# Designing a minibinder against a DinB-like protein

The target was a DinB-like domain-containing protein from Actinomycetes.

Target sequence: MSNELALRLVDQLDWHWSHQLRPRLDGLTDDEYFWTPVPGAWTVHPGGGVDFSYPPPQPEPFTTIAWRLAHVIVGVLAMRAHWHFGGPAADYESWRYATDAATALRQLDDAYRRWNDGVRGLDDADLARPIGAAEGPWAEHPMTDLILHINREVIHHGAEIALLRDLYVHTHEKES

Its site combined helices bearing Trp67, His71, Gly75, Met79, Arg80, Trp83 and His149 with several loops. These held Trp42, Phe52 and Tyr54, the Asp91–Glu93 stretch, and Ala133 through Trp138.

Starting binder, 73 residues: MSEELKDFFDSDEELEKFLEILYEFFMEYEDGSGSGSSSSPDIEAYAEKKGLSSEEYEMFEREFKRLVFLSFG

Folding the sequences together gives this model.
């Protein structure tokens, strides 16, 4: 079975990861990870709790680098890798949220690798198959739609995280 | 959907009905989420309207919040 399309889909994300997203996270500090530039932000707390509620506060809260990383690690990558490729069980309620930046980056690297490896193993028939009930109302969409969604989410939130770090460094570097 | 949800119901028919209710509510949420307002659909009122038991409601709220978390941002 042909595997070329799966490799092209994963190469979009892997190029971004290798050349843009992941290098920009090298050396992420706990001060950056927990930076709360505005009151009421959703974050991961030093005790391991994560902010999340329904209905959300209004206006919707700002989210810290810690929170944005947690969302990518758990919701975008780890839960999906588990559901579709049989990786380690993952759930946003039971996740051991990282209480330091280095641990978060290790979690990110692990979740990314599991997703990336899973996609690289798909053939054209797999890509055309409905993604299934784990994806809720989108269960009848083909796997290609999910892969494109994950690419978008990682690139989008990765860019947000990089921008927040860049802003932190340019507004705090002389003080630290 | 969680693996625990599949085990909660005695039959596929019961699970399918639950999922239809859940996804209808989530789609209502998604339709209104462009505003991001406190007018977010009332989960308790919806569950009451659909006749969910207390145990079903706990599962419904958990699964709905999971969908919201996955979709946030």

All structures and effects on binding were computed, and none was measured. Each mutant was compared with the parent sequence, meaning the best design up to that point.

## Contacts with the target's aromatic residues

The first mutant was Phe26His + Val68Thr. Binder Phe26 had rested against target Pro137 and Trp138, and Val68 against Phe52. The pair was predicted to be severely damaging, and no reliable pose emerged. Making both hydrophobic contacts more polar may have been the cause, though neither replacement was tested alone.

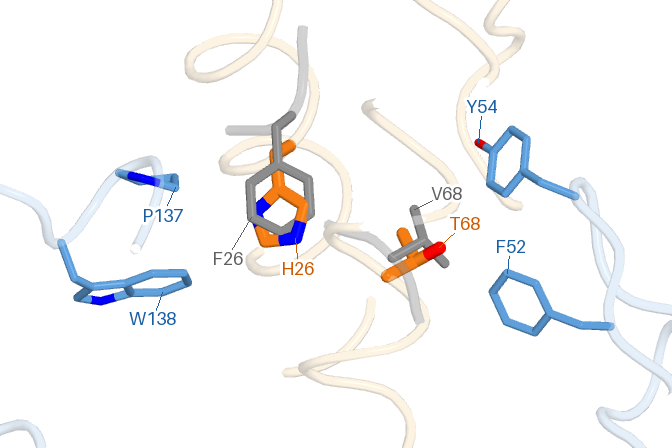
Phe26His + Val68Thr near target Phe52, Tyr54, Pro137 and Trp138, with old side chains gray, new ones orange and target residues blue. Only one of the repeated predictions is pictured each time, with dashes for its possible hydrogen bonds; the description keeps to bonds found in a majority of the models.

Ser37Glu + Ser40Ala altered a binder loop, where Ser37 had no lasting target contact and Ser40 touched Tyr54. The calculation tolerated both, without a gain. Glu37 also stayed clear of the target, while Ala40 met Tyr54 and Pro55, suggesting that the serine hydroxyl was dispensable.

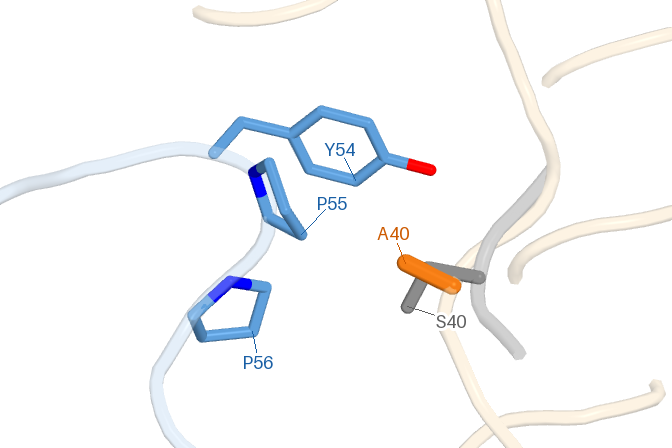
Ser40Ala beside target Tyr54, Pro55 and Pro56.

Ser40Trp + Phe69Tyr paired that Tyr54 contact with a position in the binder's fourth helix. Phe69 had sat among target Phe52, Trp67, His71 and Tyr92, its backbone hydrogen-bonded to His71. The mutant ranked about level with the parent sequence. Trp40 spread over Pro55, Pro56, Gln58 and Glu60, while Tyr69 kept its neighbors except Trp67. The pocket apparently accepted another aromatic ring.

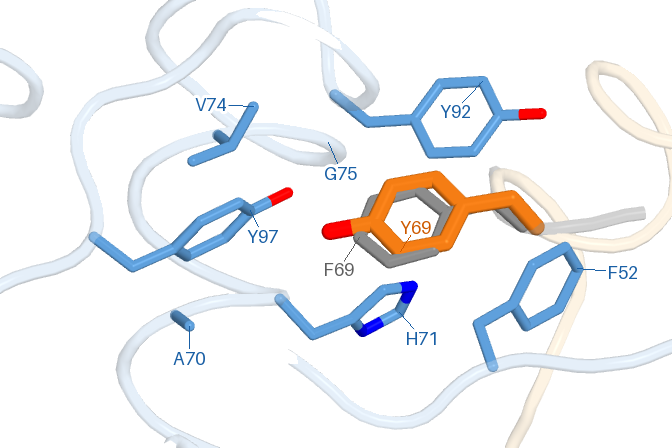
Phe69Tyr among target Phe52, His71, Val74 and Tyr92.

## The Pro137 and Tyr54 loops

Tyr23Arg changed a residue in the binder's second helix that had lain on target Gly136 and Pro137 and hydrogen-bonded to the Ala133 backbone. It was predicted to strengthen binding, and became the parent sequence. Arg23 retained only Pro137, which binder Leu67 now touched as Met27 withdrew. These contacts did not explain the gain, although a flexible side chain may have suited the loop better than a bulky ring.

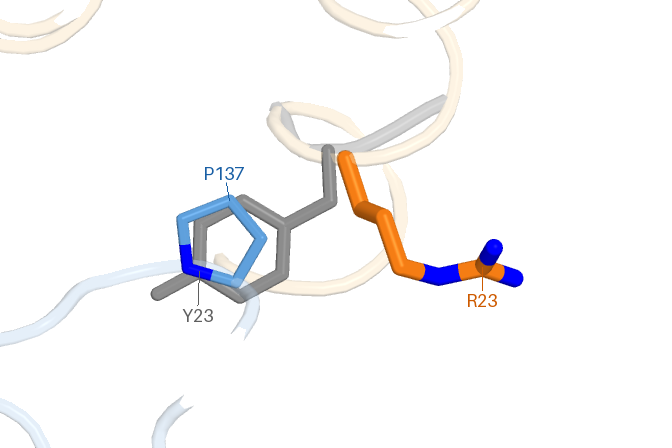
Tyr23Arg at target Pro137, with the old binder laid onto the new pose.

In Leu19Ala + Ser40Tyr, the outgoing leucine had touched target Gly136, and the serine Tyr54 and Pro55. Predicted binding hardly moved. Ala19 lost its contact, whereas Tyr40 added Pro56, Gln58 and a hydrogen bond to Glu60. The effects could have cancelled, but position 40 had now taken small and large residues with no net benefit.

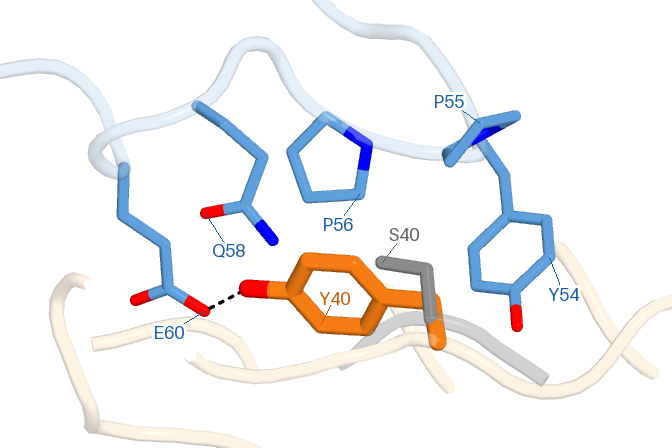
Ser40Tyr along target Tyr54, Pro55, Pro56, Gln58 and Glu60.

Phe64Leu + Ser71Asn affected the fourth helix, where Phe64 leaned on target Tyr54 and Ser71 grazed His71. The calculation disfavored this mutant. Leu64 still reached Tyr54, but binder Tyr29, Ser40 and Pro41 all lost hold of it, and Asn71 only brushed His71, Trp138 and His149. The phenylalanine may have organized the cluster around Tyr54, though the pairing left this uncertain.

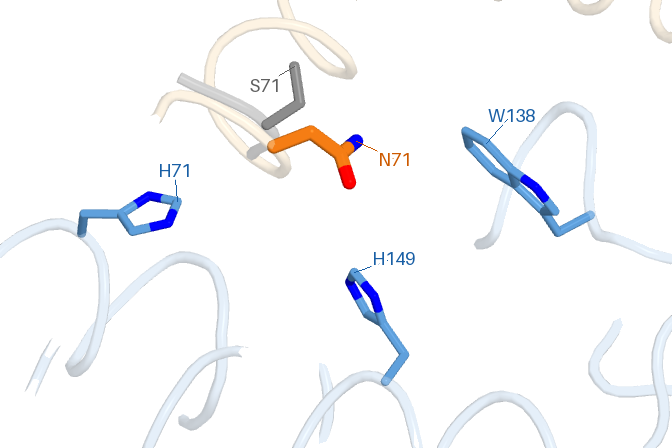
Ser71Asn near target His71, Trp138 and His149.

Next came Met1Val + Arg23Trp. Binder Met1 had contacted target Ala133 and Ala134, with a backbone hydrogen bond to the latter, and Arg23 had touched Pro137. The mutant was expected to be a weaker binder. Val1 held only Ala133, and Trp23 covered Gly136 and Pro137 while binder Leu67 left Pro137. A large ring at 23 may again have fitted poorly, but the valine could also have contributed.

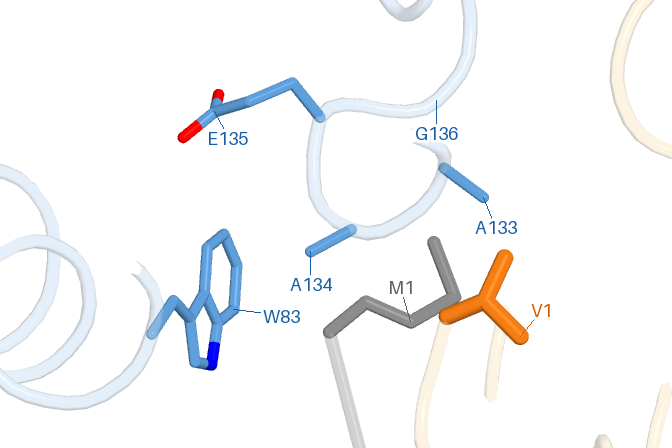
Met1Val beside target Trp83 and the Ala133–Gly136 loop.

## The helical face around Met79

Arg66Lys + Leu70Met changed successive turns of the fourth helix. Arg66 had lain against target Met79 and Tyr92 and formed a salt bridge with Asp91. Leu70 had touched Gly75 and Met79, its backbone bonded to His71. The pair was predicted to be advantageous, and both replacements entered the parent sequence. Lys66 lost the salt bridge in this model but reached Trp83, and Met70 extended to Arg80 and Trp83. Flexible chains plausibly covered this largely nonpolar surface better, though the credit could not be divided.

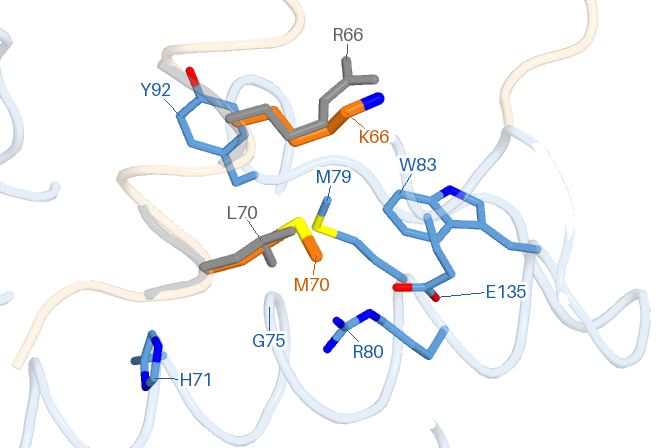
Arg66Lys + Leu70Met against target Gly75, Met79, Arg80, Trp83 and Tyr92.

Val68Ile + Met70Asp revisited that surface, where Met70 spanned Gly75, Met79, Arg80 and Trp83, while Val68 touched Phe52 and Tyr54. This mutant ranked far lower. Ile68 kept the same partners, whereas Asp70 traded its packing for a salt bridge with Arg80. The ion pair probably could not repay the lost hydrophobic contact and the cost of stripping water from a carboxylate, although crowding by Ile68 remained possible.

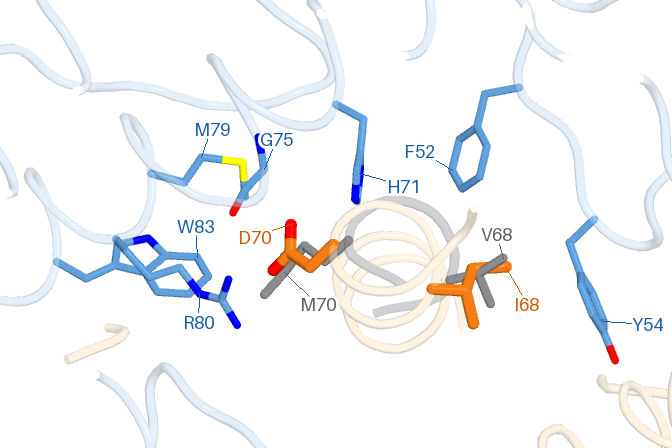
Val68Ile + Met70Asp with target Phe52, Tyr54, Met79, Arg80 and Trp83.

## The Trp67 pocket and the Gly136 edge

Met1Trp + Phe69Tyr replaced a residue touching target Ala133 and the ring enclosed by Phe52, Trp67, His71, Gly75 and Tyr92. The effect on predicted binding was neutral. Trp1 lay over Gly136 and Pro137 and made backbone hydrogen bonds with Ala133 and Ala134. Tyr69 gave up Trp67 and Gly75, and once more its hydroxyl brought no evident advantage.

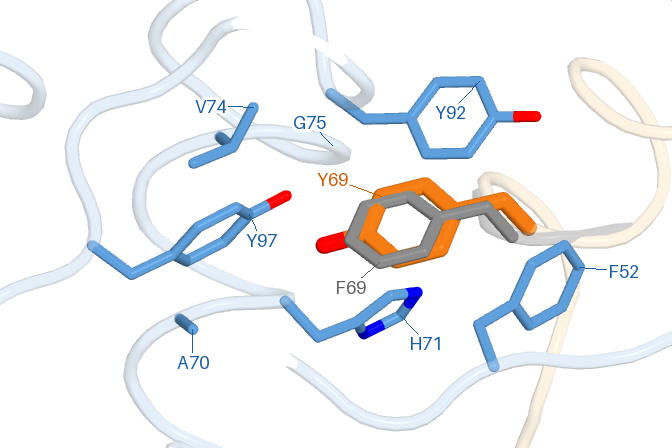
Phe69Tyr in the pocket formed by target Phe52, His71, Gly75 and Tyr92.

Leu19Val shortened the binder side chain resting on target Gly136. It was predicted to be tolerated, with no improvement. Val19 only skimmed Gly136 and Pro137, implying that the leucine's contact had been worth little.

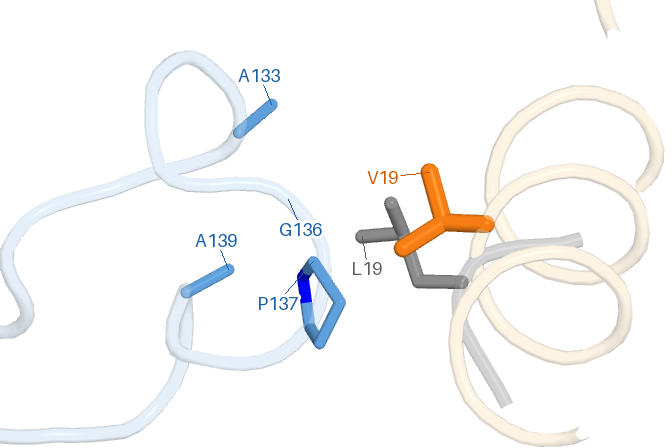
Leu19Val near target Ala133, Gly136 and Pro137.

Leu19Ile + Phe69Met changed the same Gly136 contact along with the ring between Phe52, Trp67, His71, Gly75 and Tyr92. The combination was predicted to weaken binding greatly. Ile19 touched Ala133 and Gly136. Met69 reached Val50 but lost Gly75 and His71, including the backbone hydrogen bond, and binder Met70 came away from Gly75 and Met79. Since position 19 had accepted other residues, losing the ring was the likelier cause. A flat aromatic may have seated this whole end of the helix.

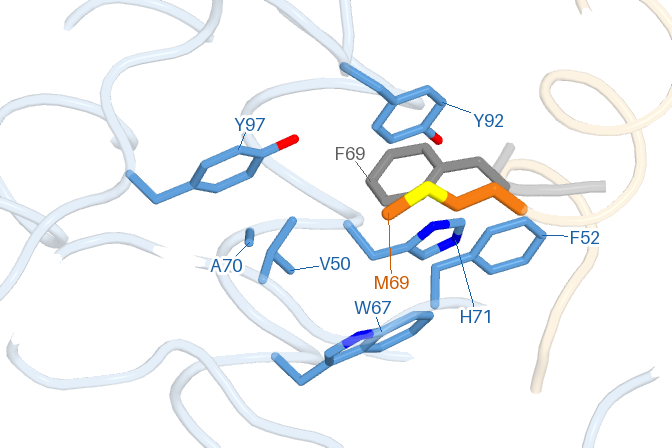
Phe69Met among target Val50, Phe52, Trp67, His71 and Tyr92.

Leu19Met put a longer, unbranched chain at the Gly136 contact. The calculation showed no real preference. Met19 made only glancing contact with Ala133 and Gly136, as might be expected at the rim of an interface.

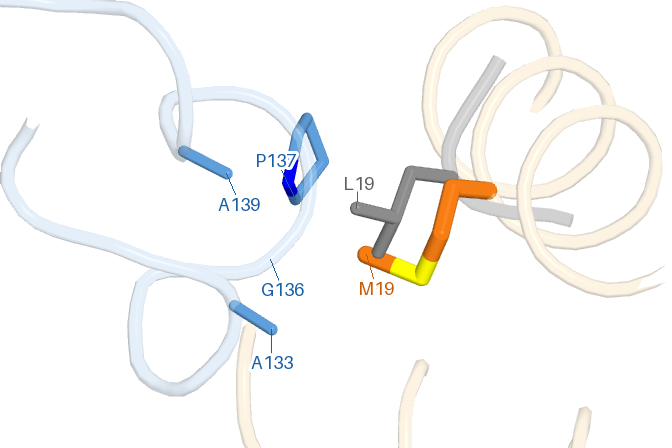
Leu19Met near target Ala133, Gly136 and Pro137.

Met1Ile + Phe72His involved both ends of the binder. Met1 had touched target Ala133, and Phe72 had nestled among Trp42, Pro56, Glu60, Pro61, Thr63 and Trp67. The ranking stayed about the same. Ile1 kept Ala133, while His72 retained only Trp67 of the old partners, met His71, and made backbone hydrogen bonds to His71 and His157. Together with a new bond from the binder's Gly73 backbone to His156, these may have offset the lost packing.

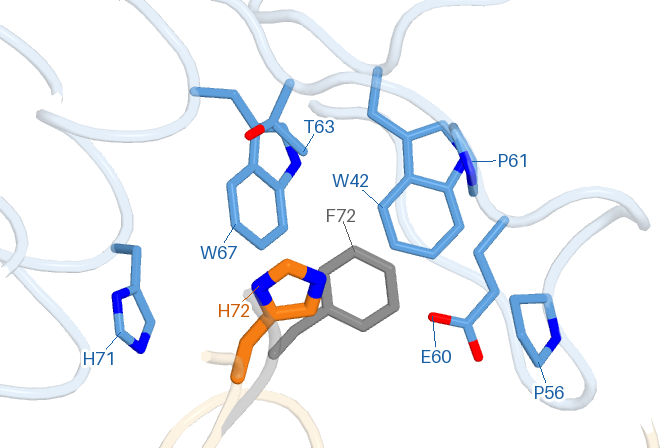
Phe72His with target Trp42, Pro56, Thr63, Trp67 and His71.

Leu19Tyr brought an aromatic ring to the spot over target Gly136. The mutant was expected to bind about as well as the parent sequence. Tyr19 covered Gly136 and Pro137 and hydrogen-bonded to the Ala133 backbone. Such bonds, if exposed, may merely replace bonds to water.

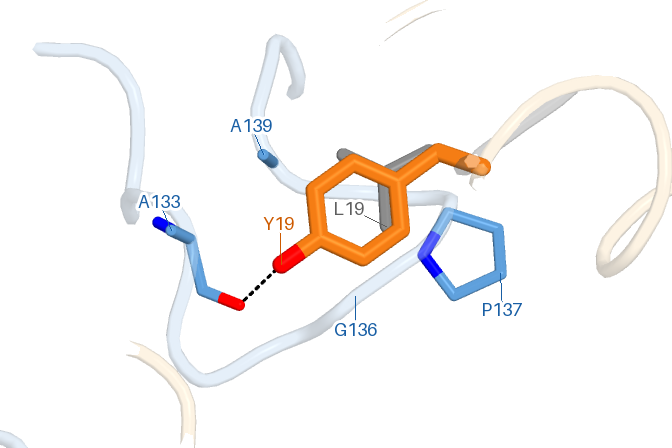
Leu19Tyr beside target Ala133, Gly136 and Pro137.

Arg23Asn + Ser71Asn replaced the arginine on target Pro137 and the serine that lightly touched His71. The calculation favored the pair, and both were kept. Asn23 fitted against Gly136 and Pro137 and hydrogen-bonded to the Gly136 backbone, while Asn71 bonded to Arg80 and His149. Binder Met27 regained Pro137, and Glu30 met Trp138. Short amides may have supplied well-placed bonds without crowding. However, Asn71 had lacked these bonds in the lower-ranked mutant with Phe64Leu, so its value may have depended on its surroundings.

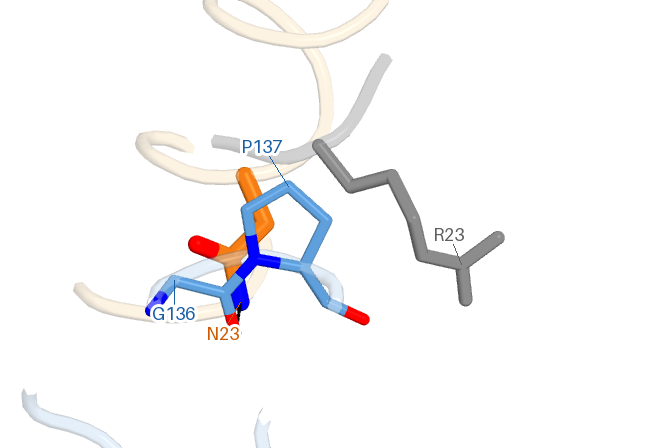
Arg23Asn against target Gly136 and Pro137.

## The assembled interface

That mutant was the best overall, differing from the start by Tyr23Asn + Arg66Lys + Leu70Met + Ser71Asn. It was predicted to be a far stronger binder, with a confidently modelled interface in which Lys66 did form a salt bridge to target Asp91.

Final binder: MSEELKDFFDSDEELEKFLEILNEFFMEYEDGSGSGSSSSPDIEAYAEKKGLSSEEYEMFEREFKKLVFMNFG

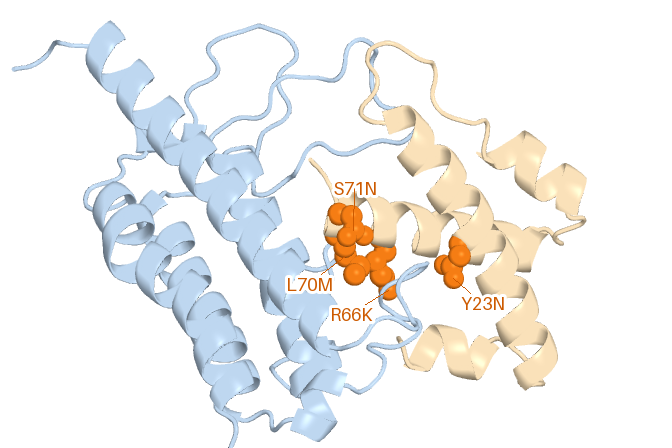
The final complex, with the target pale blue, the binder pale orange and side chains that differ from the start as orange spheres.

## What this target wants from a binder

The predictions favored an interface built on the binder's fourth helix. Position 69 appeared to need an aromatic ring, Phe or Tyr, between target Phe52, His71 and Tyr92. A flexible hydrophobic residue at 70 and lysine at 66 suited the Met79 surface, and Asn71 could bond to Arg80 and His149. Across the site, a compact amide at 23 suited the Gly136–Pro137 loop. Phe26 on Pro137 and Trp138, Phe64 on Tyr54 and Val68 on Phe52 seemed worth keeping, although each was changed only in paired replacements.

With the same caveat, the predictions disfavored methionine at 69, aspartate at 70, tryptophan at 23, and more polar residues at 26 and 68. Positions 19, 37, 40 and 72 accepted changes, as position 1 usually did, but added contacts at these edges brought no predicted gain.